Designing an antibody against a VapD domain

A histidine at the end of a helix marks the middle of this site, with charged and nonpolar side chains on either side. The target is the conserved region of virulence-associated protein D (VapD) from Coriobacteriia, and the binder is an antibody Fv. All structures and binding effects here are computed, not measured, and may be mistaken.

Target sequence: MIRPARSIRHHKAVNFDLRTNELRKAFGEPGRRKAYRQIGAFLSEHGFEHRQGSGYRSTSALTDLEAIVLASRLYETHEWLLDCTSTFDVTNIGEEYDMDAIVRRHARRLRQRSCI

Starting antibody: VH: EVQLQESGPSLVKPSQTLSLTCSVTGDSIDDYYWSWIRKFPGNKLEYMGYIFDEDLLYYHPSLKSRISITRDTSKNQYYLQLNSVTTEDTATYYCARGAMKYWGQGTSVTVSS VL: DIVLTQSPATLSVTPGDSVSLSCRASQSVLFLLHWYQQKSHESPRLLIKYATNSESGIPSRFSGSGSGTDFTLSINSVETEDFGMYFCQQAFDNPKTFGGGTKLEIK

The two are predicted to dock like this:
């Protein structure tokens, strides 16, 4: 029995941009906000959390296959995406650092060192 | 804090329409999936459907011919309408948000002559 | 429809025991499996989301594991407030479906 290398898990980041003209055809005028809301809700219901702008991060580490299956379900549920997507990127998240916390700890260590 | 509260009749006659309201406080109903779930006598749970907006909604296939889920964002409410009820529709009905962290307290509905 | 089969139907234990509740799906639901507790006259309470992620405020004695078709809810050292019904629910495919439940009761 061979384990596939695709069983490696990473948290996934999702970013997407939609095409304004194609959205107008699918949803009419002011349809851009509705389209982004629908996709964001799908991602939130399927284990992603909103970060910034149209960026999402998975709450669990996923295999590449799991991410592909979820993306396929997104397109199946929202057929208009086939015509309306400018970019749709899924990226493995490597090590994440909370730089604010790191910097604040470092600043506290510097202040605790005597300036004699 | 998000809170959901079901309201509607507790007794409905067979062949009539069951109408329930879910009132939401603590957040706007825009931007979320809003669900109806029912629990039959005997602890069987059934997911009835959801609404996100007027262009994105889902109904359980067994209910599709007689169910309607709608919303009113100005009142921050969403609604269940179930036509042509029978005694088999006797259940406790819940409204719930999305990943179902937030549930209403449930409303018991009996369908009886 | 994806069928979720929970076992056992009833699990009788003494407080302090550790237990495992099983949920098996008729086809893969990936990691999109949630666990709920429901006590008499209450609404369901989300315990574990996405197979393994504890919901905010849930005691650490609850944990979830599994993926695909086989899932487990574990309760380390059952407390008296833990008795009640436990349901799994898949969120992968519509219609979303629930398991038949496991009743956790005092021996």
């Amino acid at each position: 029995m061979i384990r596939p290398a695709r069983s490696i898990r990473h948290h996934k980041a999702v970013n997407f941009d939609l095409r304004t003209n194609e959205l107008r055809k699918a949803f009419g005028e002011p349809g851009r906000r509705k389209a982004y809301r629908q996709i964001g809700a799908f991602l939130s219901e399927h284990g992603f959390e909103h970060r910034q702008g149209s960026g999402y991060r998975s709450t669990s580490a996923l295999t590449d296959l799991e991410a592909i299956v979820l993306a396929s379900r997104l397109y199946e549920t929202h057929e208009w995406l086939l015509d309306c997507t400018s970019t749709f990127d899924v990226t493995n998240i490597g090590e994440e650092y909370d730089m604010d916390a790191i910097v604040r700890r470092h600043a506290r260590r510097l202040r605790q060192r005597s300036c004699i | 804090e998000v809170q959901l509260q079901e309201s509607g009749p507790s007794l409905v006659k067979p062949s009539q329409t069951l109408s329930l309201t879910c009132s939401v406080t603590g957040d706007s109903i825009d931007d979320y999936y809003w669900s109806w779930i029912r629990k039959f006598p005997g602890n069987k749970l059934e997911y009835m459907g959801y609404i996100f907006d007027e262009d994105l909604l889902y109904y359980h296939p067994s209910l599709k011919s007689r169910i309607s889920i709608t919303r009113d964002t100005s009142k921050n409410q969403y609604y269940l309408q179930l036509n042509s009820v029978t005694t088999e529709d006797t259940a406790t009905y819940y409204c719930a948000r999305g990943a179902m962290k937030y549930w209403g307290q449930g409303t018991s509905v009996t369908v009886s002559s | 429809d994806i069928v979720l089969t929970q076992s056992p139907a009833t699990l009788s234990v003494t407080p302090g025991d550790s237990v495992s509740l099983s949920c098996r799906a008729s086809q893969s639901v990936l990691f999109l499996l949630h666990w709920y507790q429901q006590k008499s006259h209450e609404s369901p309470r989300l315990l574990i989301k996405y197979a393994t992620n504890s919901e905010s405020g849930i005691p650490s004695r609850f944990s979830g594991s599994g993926s695909g078709t086989d899932f487990t809810l574990s309760i380390n050292s059952v407390e008296t407030e833990d008795f009640g019904m436990y349901f799994c629910q898949q969120a992968f495919d519509n219609p979303k479906t629930f398991g038949g439940g496991t009743k956790l009761e005092i021996k």

Residues are numbered sequentially along each chain, not by an antibody scheme. At the start, the heavy chain covers the target helix bearing K34, R37, Q38, A41 and E45. The light chain meets that central histidine, target H46, along with target L62 and a helix bearing E66, V69, L70 and R73. Each mutant is built from and compared with the reference, the best design so far.

1. Heavy-chain A99P/M100G improves the modelled interface and becomes the reference. In CDR-H3, A99 gives up a backbone hydrogen bond to target E45, and neither new residue makes a lasting target contact. The contacts do not explain the gain, although a rigid proline beside a flexible glycine may suit the loop's shape.

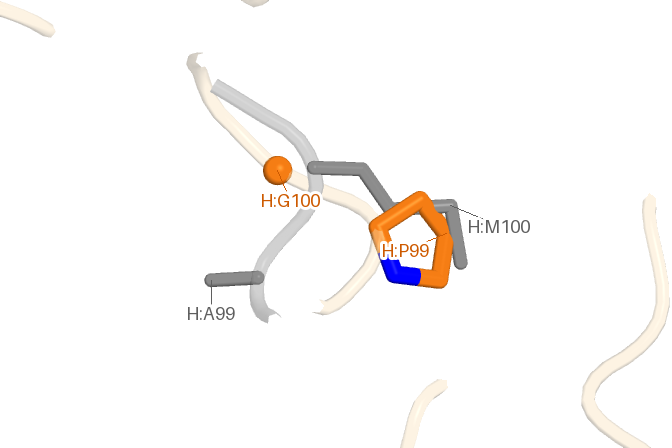
Heavy-chain A99P/M100G, with no target residue near enough to draw; close-ups show old side chains in gray, new ones in orange and target residues in blue. These views use one predicted model apiece and draw its polar contacts as dashes; the text follows the consensus of the predictions, so the two can differ.

2. With heavy-chain D31W/F52D and light-chain D93W, the modelled interface deteriorates sharply. No reliable pose emerges. In the reference, D31 and D93 form salt bridges with target R37 and R73, while F52 lies against target R37, Q38 and A41. Exchanging both acids for bulky rings and burying a new charge are plausible causes, but they cannot be separated.

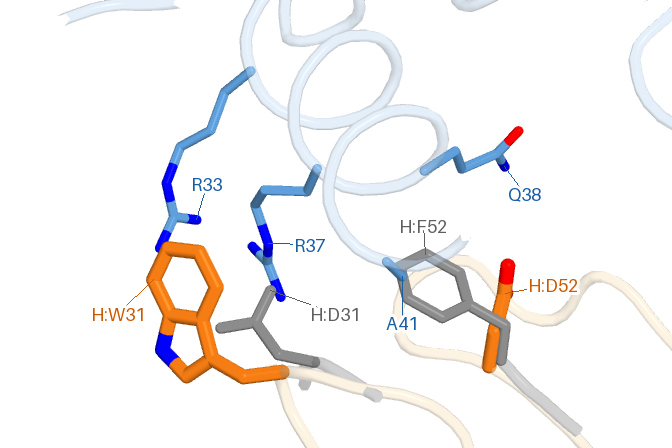
Heavy-chain F52D/D31W laid onto the reference pose, with target R33, R37, Q38 and A41.

3. Heavy-chain G98Y with light-chain F92W leaves the modelled interface about as good as before. Y98 reaches target E45 and hydrogen-bonds to its backbone. W92 extends the phenylalanine's contact with target V69 to H46, L70 and R73. Elsewhere, heavy-chain F52 and D53 lose target Q38, so gains and losses may cancel. The reference stays.

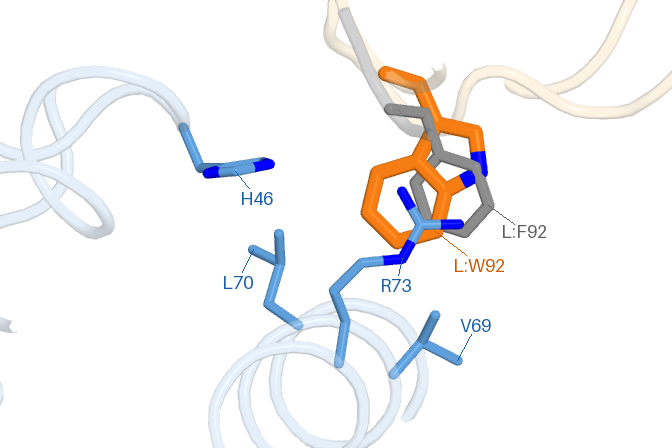
Light-chain F92W with target H46, V69, L70 and R73.

4. Heavy-chain G98I/P99S is combined with light-chain L32I, and the modelled interface deteriorates greatly. The antibody can no longer be placed with confidence. Previously, L32 rested on target H46 and G98 just grazed target E45. Isoleucine branches close to the backbone and may fit poorly at either position, or the loop may need its proline.

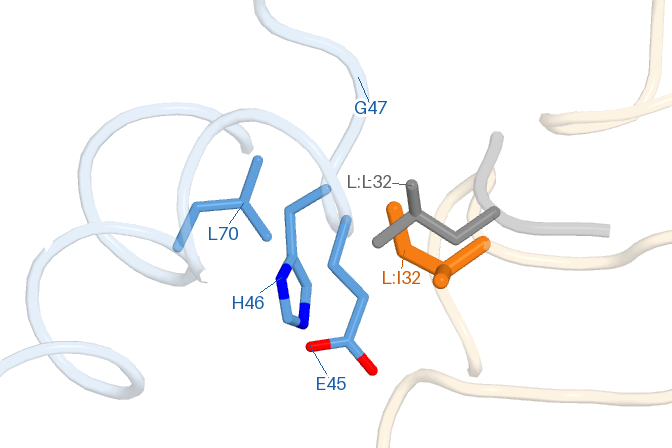
Light-chain L32I with target E45, H46, G47 and L70.

5. On mutating light-chain F92 to proline (F92P), the modelled interface deteriorates. P92 makes a backbone hydrogen bond to target R73 but loses the contact with target V69. Proline probably covers this nonpolar surface less well, and it also constrains the CDR-L3 backbone.

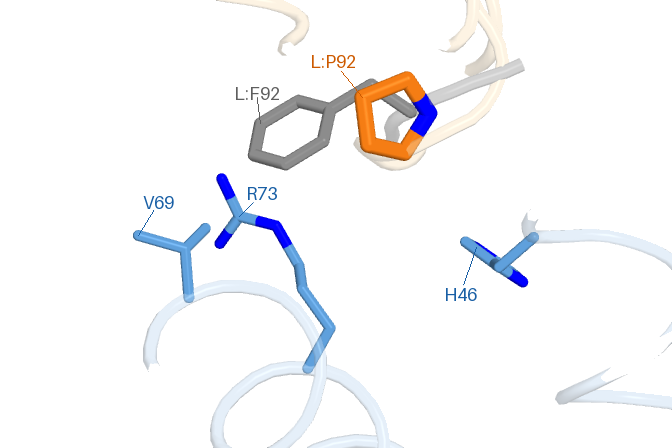
Light-chain F92P with target H46, V69 and R73.

6. Heavy-chain D53G/L56M with light-chain D93G makes the modelled interface deteriorate. M56 keeps the leucine's contact with target Q38 and adds A41. The glycines, however, give up the contacts of D53 with target K34 and Q38 and the salt bridge from D93 to target R73. Stripping away these polar partners likely outweighs the added packing.

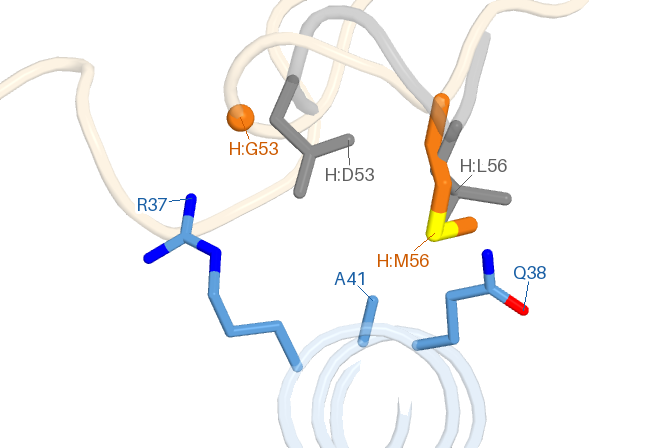
Heavy-chain L56M/D53G, the old binder laid onto the new pose, with target R37, Q38 and A41.

7. For heavy-chain D53W with light-chain L30Y, the deterioration of the modelled interface is severe. No dependable pose is found. D53 had hydrogen-bonded to target Q38, and L30 had nestled against target E66, V69 and L70. Either large ring could crowd its helix, and this mutant cannot tell us which.

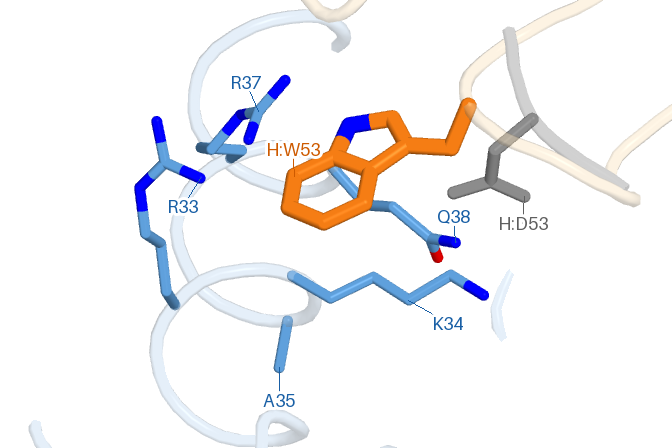
Heavy-chain D53W laid onto the reference pose, with target R33, K34, A35, R37 and Q38.

8. Heavy-chain D55Q with light-chain L30N causes the modelled interface to deteriorate markedly. Q55 loses the salt bridge to target K34 and lies against target F27 instead. N30 retains target E66 but leaves V69 and L70. An amide is a poor substitute for leucine on a hydrophobic patch, though the lost charge may also contribute.

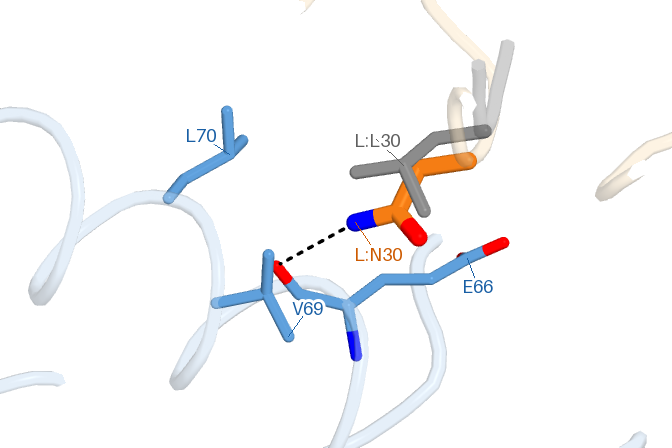
Light-chain L30N with target E66, V69 and L70.

9. After heavy-chain D30N/D55N, the modelled interface is essentially unchanged, and the reference stays. Residue 30 loses its salt bridges to target R33 and R37, while N55 holds target K34 through a hydrogen bond in place of a salt bridge. Both charges therefore seem dispensable. This casts more suspicion on L30N in the previous mutant, although Q55 also lost K34 altogether.

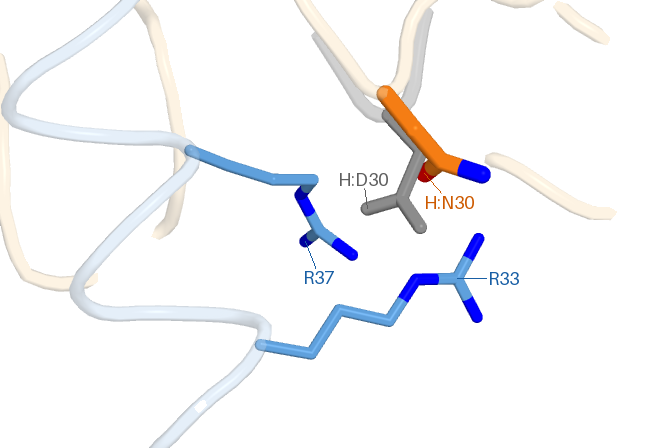
Heavy-chain D30N with target R33 and R37.

10. Light-chain L30F/F31L swaps neighbouring side chains, and the modelled interface deteriorates. F30 keeps target E66 and V69 but loses L70. Where F31 lay against target G47, L62 and L70, the leucine only brushes L62 and its surroundings. Neither residue now covers L70, which suggests that shape matters here as well as hydrophobicity.

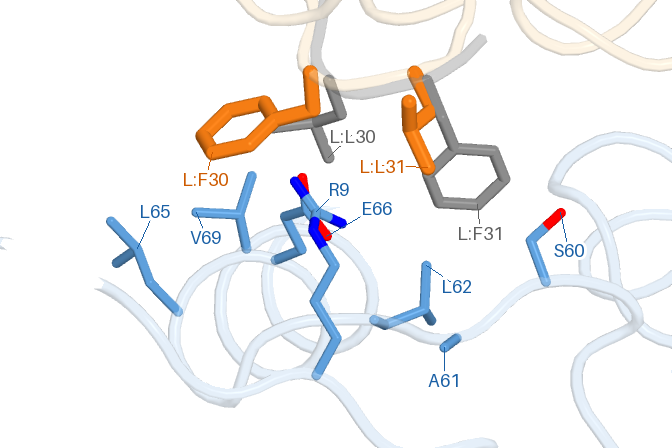
Light-chain F31L/L30F with target R9, S60, A61, L62, L65, E66 and V69.

11. Heavy-chain F52L/D55E joins light-chain F92Y, and the modelled interface deteriorates. E55 preserves the salt bridge to target K34, and Y92 contacts target H46, V69 and R73. However, L52 only skims target R37 and A41, and heavy-chain D31 and D53 lose their bonds to target R37 and Q38, respectively. Despite a new salt bridge from D53 to R37, the hold on this helix may be looser.

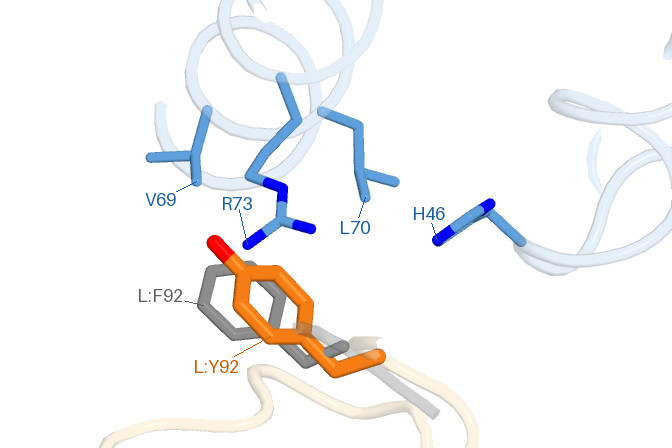
Light-chain F92Y with target H46, V69, L70 and R73.

12. With light-chain F92L alone, the modelled interface improves, giving a new reference. L92 touches target H46, V69, L70 and R73 only lightly, while heavy-chain Y33 gains a hydrogen bond to the backbone of target F42. Leucine may let the antibody settle better than a ring does, without proline's backbone constraint. Its own contacts do not account for the gain.

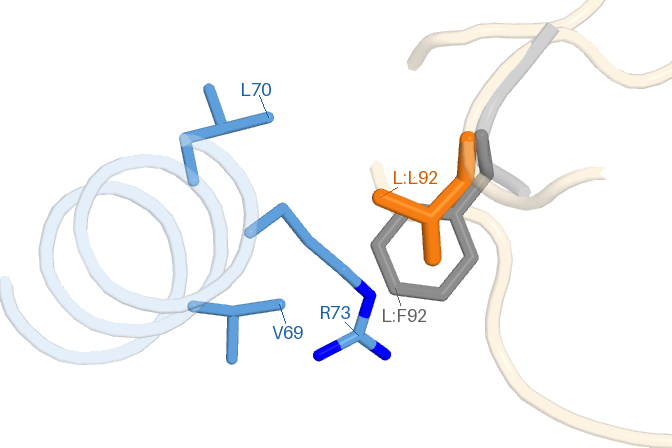
Light-chain F92L with target V69, L70 and R73.

13. When heavy-chain Y33F is paired with light-chain K96R, the modelled interface deteriorates. F33 still lies on target A41 and E45 but loses target F42, including the hydrogen bond that a tyrosine hydroxyl can supply. K96 had grazed target H46, whereas R96 forms a salt bridge with target E45. That bridge is evidently not enough, and either mutation could be responsible.

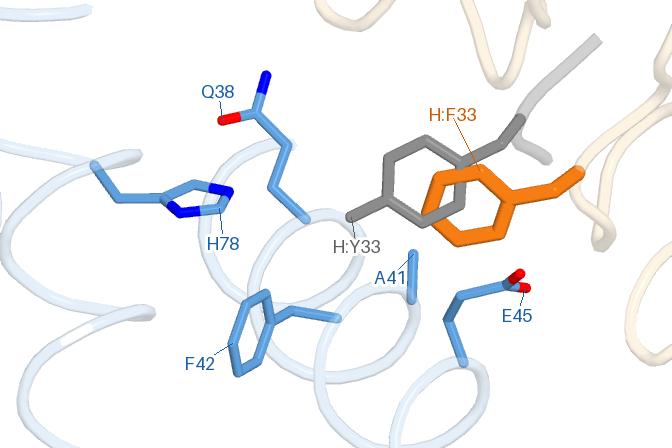
Heavy-chain Y33F with target Q38, A41, F42, E45 and H78.

14. Heavy-chain G98S with light-chain N53Q/P95L improves the modelled interface and is carried forward. S98 hydrogen-bonds to target E45. Q53, longer than the asparagine that just reached target T59 and S60, hydrogen-bonds to both, while L95 stays clear of the target. Light-chain K96 now forms a salt bridge with target E45, and L92 engages target H46 and R73. These additions plausibly outweigh the loss of the hydrogen bond from heavy-chain Y33, but no single mutation can take the credit.

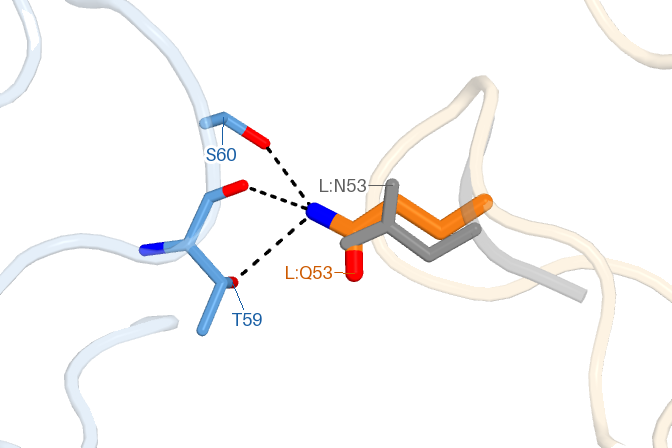
Light-chain N53Q with target T59 and S60.

15. Under heavy-chain F52L/L56Y, the modelled interface improves, and this mutant becomes the reference. L52 releases target R37 but keeps Q38 and A41. Y56 retains the leucine's contacts with target Q38 and H78 and adds a hydrogen bond to H78. Since F52L also appeared in the poorer mutant 11, its value may depend on context, perhaps by making room for the tyrosine.

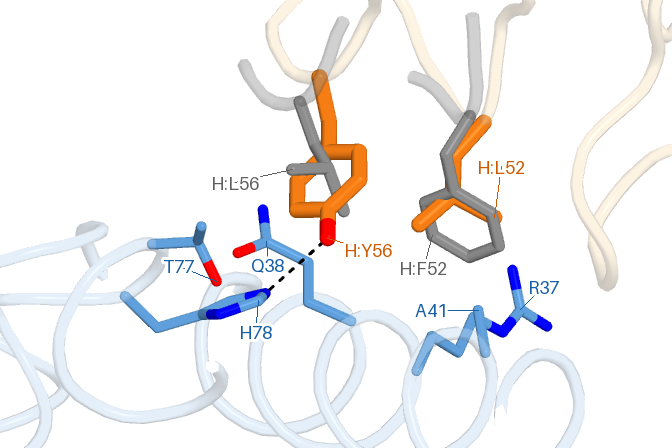
Heavy-chain F52L/L56Y with target R37, Q38, A41, T77 and H78.

16. Heavy-chain D53Y leaves the modelled interface much the same and is not retained. The aspartate by now only grazes target K34 and Q38, and tyrosine lies against both. A ring is thus tolerated here in this background, but the extra contact brings no predicted benefit.

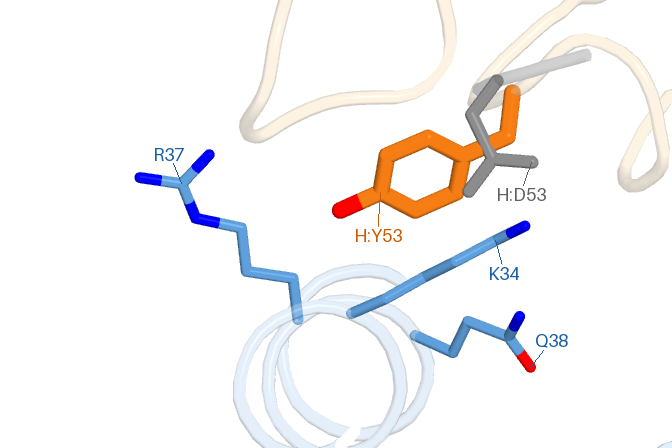
Heavy-chain D53Y with target K34, R37 and Q38.

The best design is mutant 15, which carries heavy-chain F52L/L56Y/G98S/A99P/M100G and light-chain N53Q/F92L/P95L. Its modelled interface is confidently placed and greatly improved over the start.

Final antibody: VH: EVQLQESGPSLVKPSQTLSLTCSVTGDSIDDYYWSWIRKFPGNKLEYMGYILDEDYLYYHPSLKSRISITRDTSKNQYYLQLNSVTTEDTATYYCARSPGKYWGQGTSVTVSS VL: DIVLTQSPATLSVTPGDSVSLSCRASQSVLFLLHWYQQKSHESPRLLIKYATQSESGIPSRFSGSGSGTDFTLSINSVETEDFGMYFCQQALDNLKTFGGGTKLEIK

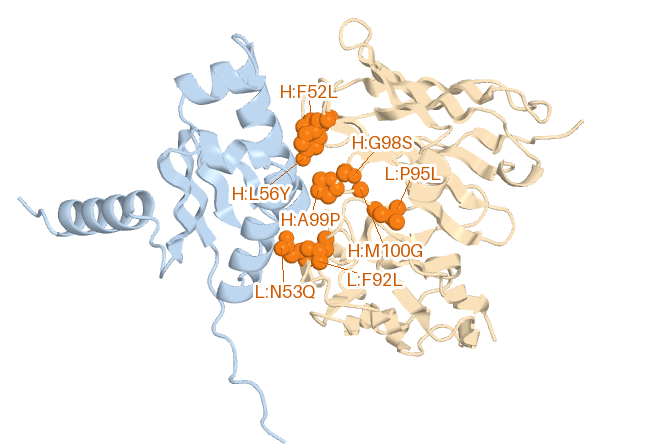
The final complex, with the target in pale blue, the antibody in pale orange and side chains that differ from the start as orange spheres.

The predictions favor a binder that covers this target's hydrophobic patch with well-fitted side chains. Light-chain L30 and F31 lie over target L62, V69 and L70, and light-chain L32 rests on target H46, which also hydrogen-bonds to the CDR-L3 backbone. At light-chain 92, leucine is preferred to phenylalanine, and phenylalanine to proline. On the heavy chain, Y33 and L52 cover target A41, beside a CDR-H3 carrying S98, P99 and G100.

Around this core, the favored design matches charges: heavy-chain D31 with target R37, light-chain D93 with target R73, and light-chain K96 with target E45. Target K34 accepts an acid or asparagine at heavy-chain 55. Longer polar side chains reach the target's loops, with light-chain Q53 meeting T59 and S60 and heavy-chain Y56 meeting H78.

Although most of the evidence comes from combined mutations, the predictions argue against polar or aromatic replacements for light-chain L30, shrinking light-chain F31, and removing the acids at heavy-chain 31 and light-chain 93. They also give no reason to add bulk simply to touch more of the target.